# Mutating a nanobody against a DUF3067 protein

The target is a DUF3067 domain-containing protein from Synechococcales.

Target sequence: MSFKSNELNTGSFPSPIPLEVDEVVGCLRRRWGVTYDLKLLIKKDRIYLQMMWGFLEQQSFPLDEETFRENLNRTLEIINRAGQSGFVRNWLENVQAKPRLGRAITLPLPMDQRMDEFVL

Starting nanobody, numbered sequentially rather than by an antibody scheme: QWQLVESGGGLVQAGGSLRLSCTASGFTVSKKSMGWYRQTAGNEREWVAFITSLDFKKYADSVKGRFTISRDNAKNTVYLQMNSLKPEDTAVYYCAAYTVKGGRGVQYWGQGTPVTVSS

The predicted pose of the binder on its target:
Amino acid sequence: MSFKSNELNTGSFPSPIPLEVDEVVGCLRRRWGVTYDLKLLIKKDRIYLQMMWGFLEQQSFPLDEETFRENLNRTLEIINRAGQSGFVRNWLENVQAKPRLGRAITLPLPMDQRMDEFVL
Amino acid sequence: QWQLVESGGGLVQAGGSLRLSCTASGFTVSKKSMGWYRQTAGNEREWVAFITSLDFKKYADSVKGRFTISRDNAKNTVYLQMNSLKPEDTAVYYCAAYTVKGGRGVQYWGQGTPVTVSS
């Protein structure tokens, strides 16, 4: 049997499977025991995903769960529309660090798209 | 070198069942998100089922309740159990693995295994 090249994964194949809120919440709780807040940061034409040190289960956290999930969904929609769901999923499942007070964990997103492909 | 090999396709009557297997070499299936796709002639591949490294599972609406994705880590294999098969499920079925290489998302694919569902 001949081995076929895997570099052709972008041809007629569908877009990456989108991230869902329940999936991400489940991942955070299983891996770290709490639901860390996730935020997007745009800096110098780059987009970064940050896992913040604040988390939903914290007594001082300012949002209720419904609002937290709504905000997370908006963040995931941006990631999904940018075609980055697979990249982010892999990071959430494999990153070995956890956030500490004042120190988010930051993932640069590989945005090969031109800036004119984003709605501003 | 990463490889995915599908097997288990064939001819089956409507209402029947079939189990597809996808065996990986060069990487561990338990550490990757894995998916099944299918393709009919003249059409793009469509997603069927997906399983994350943390066992979150998702299915296309057309197969929910009939198909089940699973994995056997000891055999480094992902399965698609297809029950209550319909002629519309006739397609070539492909296994895919998702990973990051050089800071970029990459998909690896198998060769496909044909499934024909006759009435």

Every structure and outcome here is a computer prediction, untested by experiment.

## Val100Gln/Tyr108Thr

Q: What happens when the binder's CDR3 trades a valine and a tyrosine for glutamine and threonine?

A: Predicted binding is far weaker. Val100 originally rests against target Phe87 and Asn90, and Tyr108 grazes target Asn6, but the model cannot place the variant reliably. Polar glutamine may suit the phenylalanine ring poorly, though either mutation could be responsible.

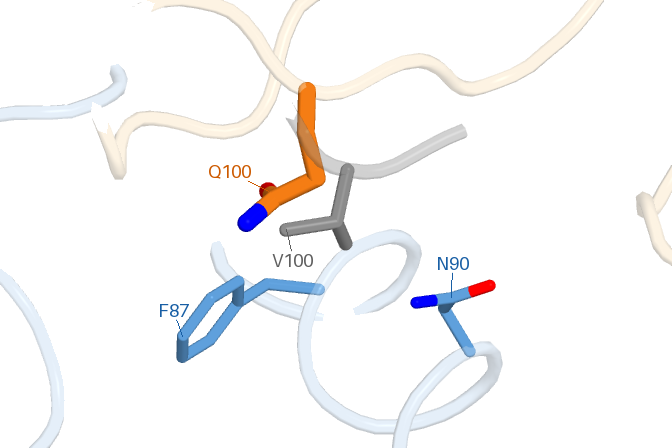
Val100Gln beside target Phe87 and Asn90, with the old side chain gray, the new one orange and target residues blue. Each close-up shows one of several predicted models, with close polar atoms joined by dashes; the text follows the consensus of the predictions, so the two can differ.

## Leu54Ile/Tyr108Phe

Q: Do two conservative swaps, in CDR2 and CDR3, make a difference?

A: Predicted binding is essentially unchanged, so the starting design remains the current lead. Ile54 keeps leucine's contacts with target Cys27 and Arg30, but loses those with Arg31 and Glu93 and the backbone hydrogen bond to Arg30. Phe108 meets target Phe3. As the binder shifts, its Ser33 gains a hydrogen bond to target Glu93, and its Ser53 now bonds that residue through the backbone. Gains and losses may cancel.

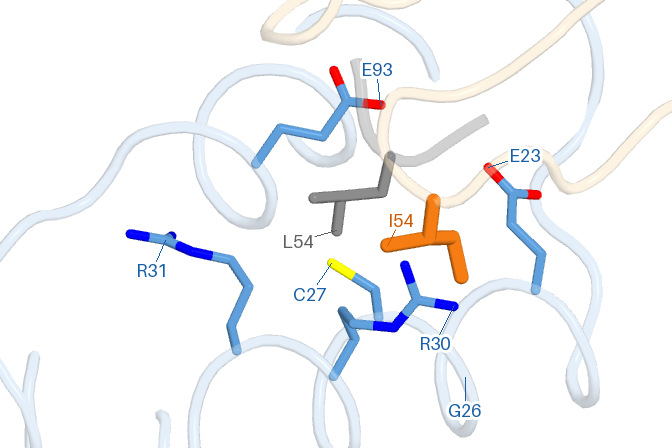
Leu54Ile among target Cys27, Arg30, Arg31 and Glu93.

## Ser33Thr/Thr52Leu/Leu54Ser

Q: Suppose position 33 in CDR1 and position 52 in CDR2 grow while position 54 shrinks?

A: The variant is much less likely to bind, by the model, which finds no dependable arrangement. Ser33 and Thr52 only skim target Arg89 and Glu93 beforehand, whereas Leu54 lies against target Cys27, Arg30, Arg31 and Glu93. Serine probably cannot cover that helical surface, although crowding at the other positions is also possible.

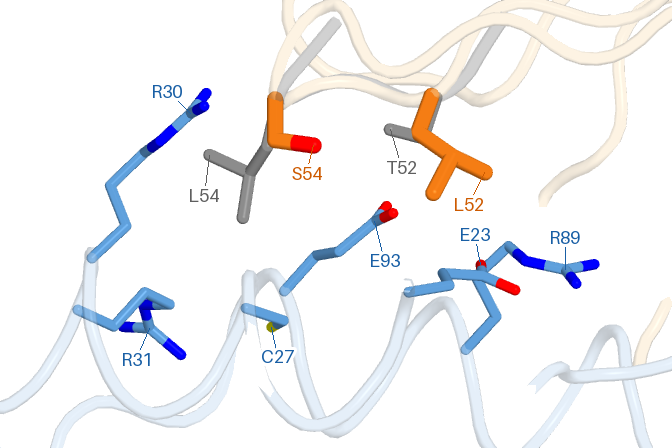
Leu54Ser and Thr52Leu, overlaid on the earlier pose, near target Cys27, Arg30, Arg89 and Glu93.

## Gly103Thr

Q: Does giving this CDR3 glycine a small, branched side chain matter?

A: Predicted affinity stays about level, and the mutation is not kept. Gly103 brushes target Phe87 and Pro110, while threonine makes fuller contact with Phe87. That extra contact apparently adds little.

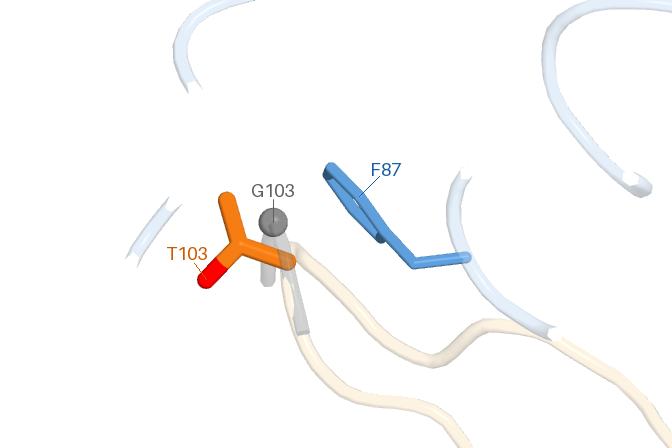
Gly103Thr next to target Phe87.

## Leu54Phe/Gly102Asn

Q: What about an aromatic ring in CDR2 together with an asparagine in CDR3?

A: Predicted binding is about the same, and the current lead stands. Phe54 retains leucine's contacts except with target Arg31, and position 102 has no consistent partner before or after. The binder shifts, adding hydrogen bonds from Ser33 and the Ser53 backbone to target Glu93. Position 54 seems to accept several large hydrophobic shapes.

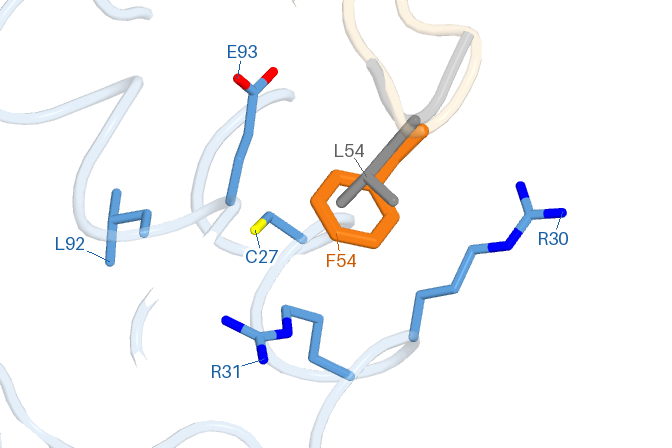
Leu54Phe with target Cys27, Arg30, Arg31, Leu92 and Glu93.

## Phe50Leu/Gly103Leu/Arg104Glu

Q: How does the binder respond to two new leucines and a charge reversal in CDR3?

A: Predicted affinity decreases. In CDR2, Leu50 touches target Ile17 and Arg89 just as phenylalanine does, while Leu103 and Glu104 only graze target Phe87. The shifted binder even gains contacts, from Ser33 to target Glu93 and from Tyr37 to target Ile17. The contacts alone do not explain the decline.

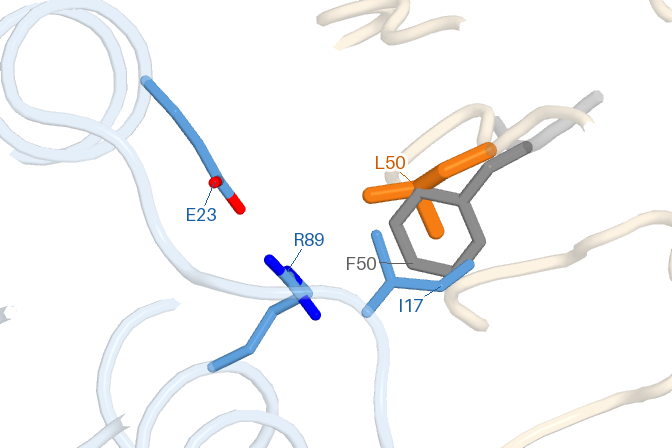
Phe50Leu near target Ile17, Glu23 and Arg89.

## Thr28Ala/Phe56Tyr

Q: What follows from trimming a CDR1 threonine and adding a hydroxyl to a CDR2 ring?

A: Predicted binding is improved, and this variant becomes the current lead. Tyr56 keeps the ring against target Glu23 and, with a shift in pose, adds a hydrogen bond to target Glu20, whose carboxylate is a natural partner for a hydroxyl. Position 28 makes no lasting contact either way, so tyrosine is the likelier contributor, though it is not tested alone.

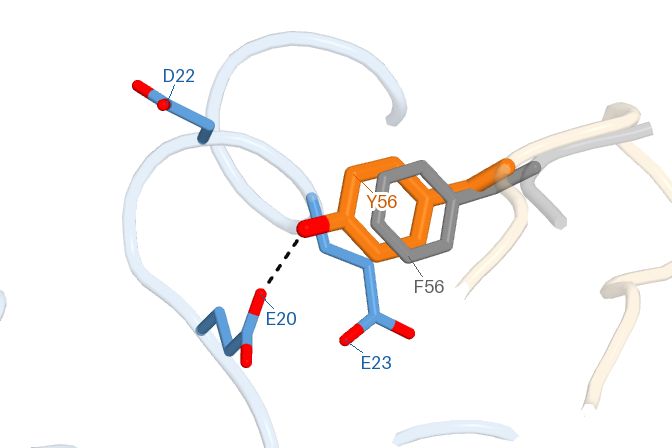
Phe56Tyr beside target Glu20, Asp22 and Glu23.

## Tyr56Leu/Gly103His

Q: And if that tyrosine becomes leucine while CDR3 gains a histidine?

A: Predicted binding is sharply reduced, with no trustworthy model of the complex. Leucine cannot reproduce Tyr56's hydrogen bond to target Glu20 or offer a flat ring to Glu23. That may explain the loss, but histidine, replacing a glycine near target Phe87 and Pro110, could contribute.

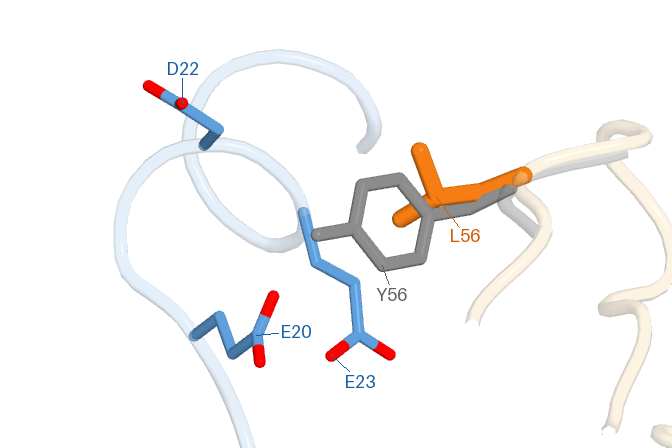
Tyr56Leu, overlaid on the earlier pose, with target Glu20, Asp22 and Glu23.

## Tyr98Leu

Q: What does a single tyrosine-to-leucine mutation do in CDR3?

A: Predicted affinity decreases steeply. In the current lead, Tyr98 sits against target Gly86 and hydrogen-bonds to the backbone of Phe87. Leucine holds neither contact, and the binder moves. Glycine leaves a helix surface exposed, and this design appears to rely on a long aromatic side chain to reach it.

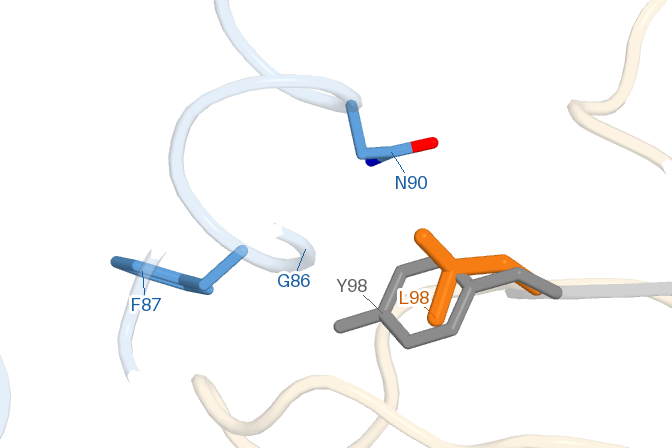
Tyr98Leu near target Gly86, Phe87 and Asn90.

## Gly105Tyr

Q: What happens when a glycine further along CDR3 becomes a bulky tyrosine?

A: Predicted binding is stronger, and the mutation joins the current lead. Gly105 has no stable partner, but Tyr105 lies against target Gly86. The pose adjusts, bringing binder Tyr56 against target Asp22, while binder Tyr98 loses its contacts with Gly86 and Phe87. The new ring seems to take over that patch, and the gain may also reflect the repositioning of CDR2.

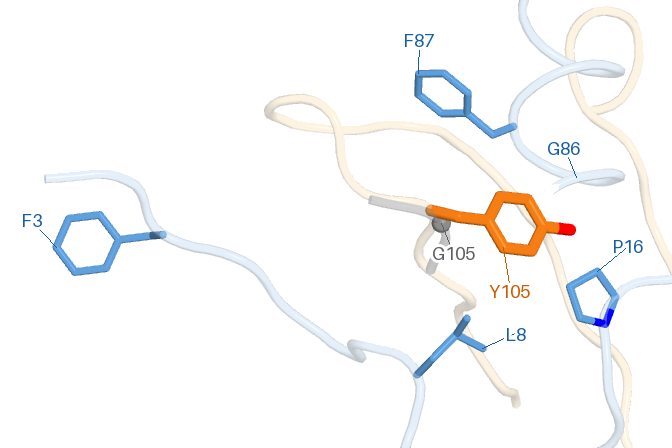
Gly105Tyr among target Phe3, Leu8, Pro16, Gly86 and Phe87.

## Thr52Tyr/Lys58Trp

Q: How do two large aromatic residues fare in CDR2?

A: By the model, this variant is far less likely to bind, and its placement is uncertain. Lys58 grips a target loop, lying along Ile17, hydrogen-bonding to the Pro18 backbone and forming a salt bridge with Glu20. Tryptophan lacks the charge for that bridge. Tyrosine may also be too large where Thr52 lightly touches target Glu23, Arg89 and Glu93.

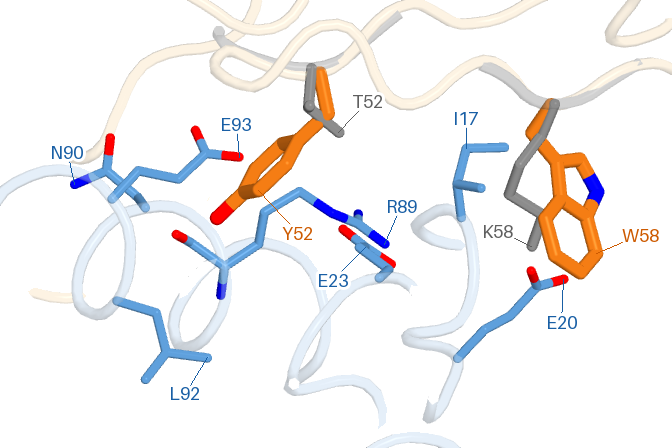
Lys58Trp and Thr52Tyr, overlaid on the earlier pose, near target Ile17, Glu20, Glu23, Arg89 and Glu93.

## Lys57Ile/Tyr98His/Lys101Glu

Q: What if CDR2 and CDR3 each lose a lysine and Tyr98 becomes histidine?

A: Predicted affinity increases, and all three mutations carry forward. The pose shifts, but none of these positions steadily touches the target before or after, so direct contacts offer no explanation. Tyr98 may be replaceable now because binder Tyr105 covers target Gly86, a reminder that a position's importance can depend on its neighbors.

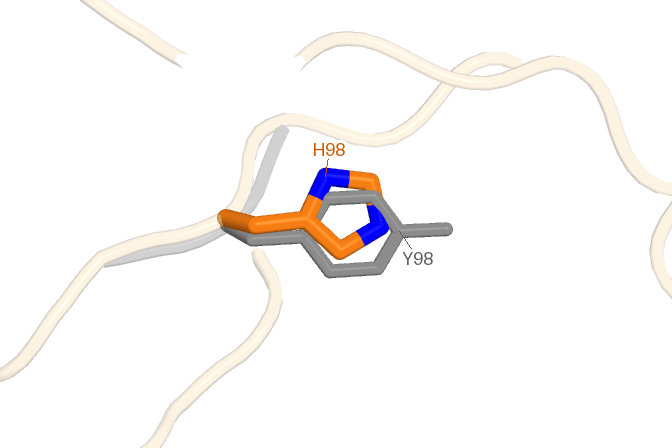
Tyr98His, with no target residue near enough to draw.

## Phe50Arg/Val100Ile/Gln107Met

Q: What comes of a positive charge in CDR2 and two more hydrophobic side chains in CDR3?

A: Predicted binding is much weaker, and no convincing complex emerges. In the current lead, Phe50 meets target Ile17 and Arg89, Val100 meets target Phe87 and Asn90, and Gln107 skims target Phe13 and Pro14. Arginine would bring charge beside a hydrophobic residue and another arginine, and isoleucine might crowd position 100. Their effects cannot be separated here.

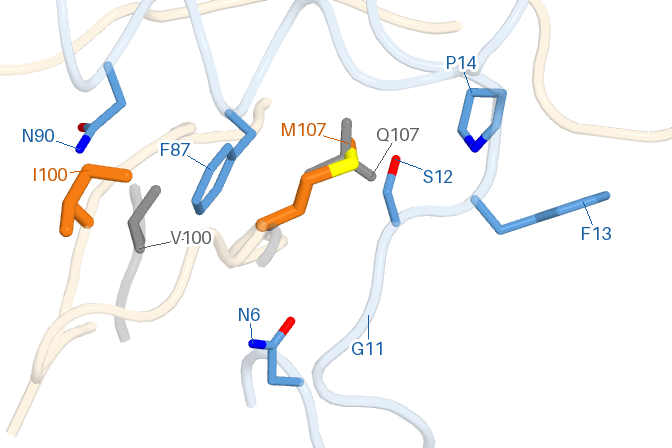
Gln107Met and Val100Ile, overlaid on the earlier pose, with target Phe13, Pro14, Phe87 and Asn90.

## Val100Thr/Val106Ser

Q: Does it matter if two CDR3 valines become small hydroxyl-bearing residues?

A: Predicted binding is greatly reduced. Thr100 keeps valine's contacts with target Phe87 and Asn90 and even adds a hydrogen bond to Asn90. Position 106 stays without a steady partner, and binder Tyr56 loses touch with target Asp22. Burying a hydroxyl beside Phe87 may cost more than the bond repays, or Ser106 may unsettle the loop.

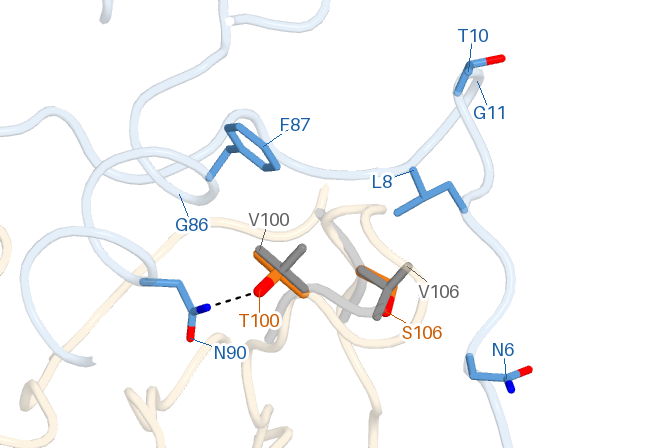
Val100Thr and Val106Ser with target residues including Asn6, Gly86, Phe87 and Asn90.

## Tyr56Asn/Val100Tyr

Q: Suppose CDR2 gives up a tyrosine and CDR3 acquires one?

A: Predicted affinity decreases greatly, leaving no reliable pose. Asparagine is probably too short to match Tyr56's reach across target Glu20, Asp22 and Glu23. Tyrosine, meanwhile, may not fit where valine meets target Phe87 and Asn90. Either could account for the result.

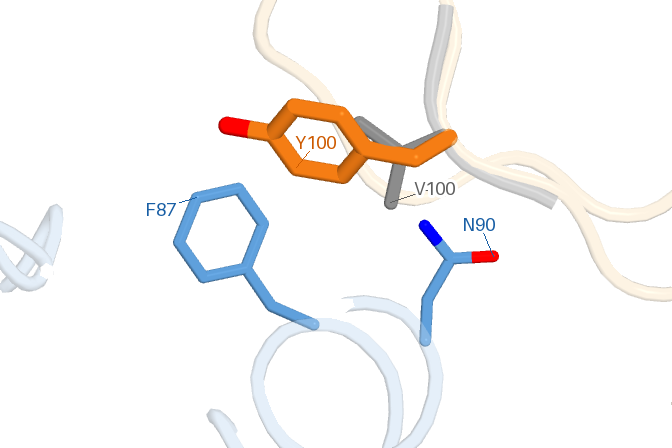
Val100Tyr, overlaid on the earlier pose, beside target Phe87 and Asn90.

## Ser53Asp/Tyr108Leu

Q: What is the effect of an acid in CDR2 paired with a leucine in CDR3?

A: The model makes this variant much less likely to bind. Ser53 hydrogen-bonds to target Glu93, whereas aspartate puts a second negative charge beside it. Leu108 contacts target Phe3 instead of Asn6. In the shifted pose, binder Trp2 reaches target Met1 and Phe3 and binder Ser33 bonds to Glu93, but Tyr56 leaves target Asp22. Charge repulsion is a plausible cause, though not an isolated one.

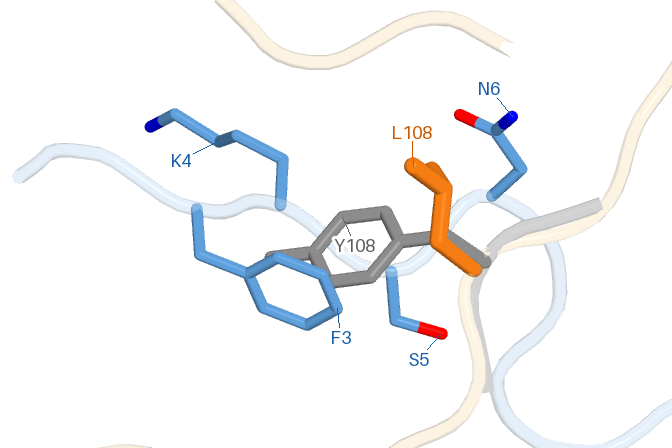
Tyr108Leu near target Phe3, Lys4, Ser5 and Asn6.

## Thr28Ala/Phe56Tyr/Lys57Ile/Tyr98His/Lys101Glu/Gly105Tyr

The best design overall carries these six mutations. Its predicted binding is far stronger than that of the starting nanobody, and its interface is modelled with confidence.

Final sequence: QWQLVESGGGLVQAGGSLRLSCTASGFAVSKKSMGWYRQTAGNEREWVAFITSLDYIKYADSVKGRFTISRDNAKNTVYLQMNSLKPEDTAVYYCAAHTVEGGRYVQYWGQGTPVTVSS

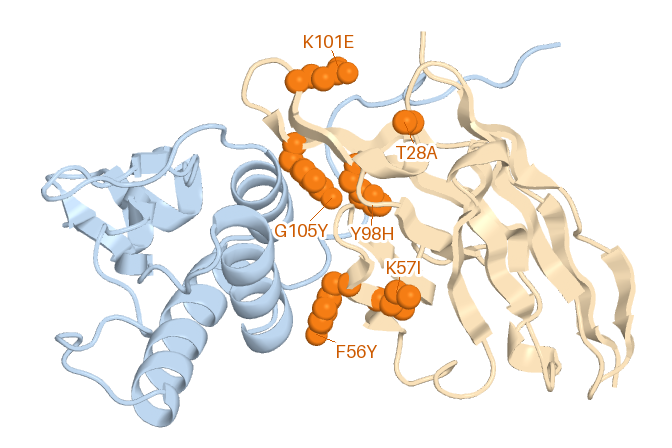
The whole final complex, with the target pale blue, the binder pale orange and the mutated side chains as orange spheres.

In CDR2, the predictions favor Tyr56 across the target's acidic Glu20, Asp22 and Glu23, with Lys58 supplying a positive charge to Glu20. They also favor keeping Phe50 against target Ile17 and Arg89, and a small neutral hydrogen-bond donor at 53 for target Glu93. Position 54 appears to need hydrophobic bulk against target Cys27 and Arg30, with variants bearing leucine, isoleucine or phenylalanine faring similarly.

In CDR3, they favor compact, nonpolar Val100 against target Phe87 and Asn90, and a tyrosine over target Gly86, best supplied from position 105, where it also reaches Pro16. The framework completes the modelled interface along the target's N-terminal loop: binder Tyr37, Arg45 and Trp109 meet Pro14, Trp47 meets Ile17, and Gln111 meets Phe3.

The predictions disfavor variants with an acid at 53, arginine at 50, bulk at 52, serine at 54, no ring at 56, tryptophan at 58 or any of the tested replacements for Val100. Each of these warnings comes from combined mutations, so the part played by any single residue remains an inference.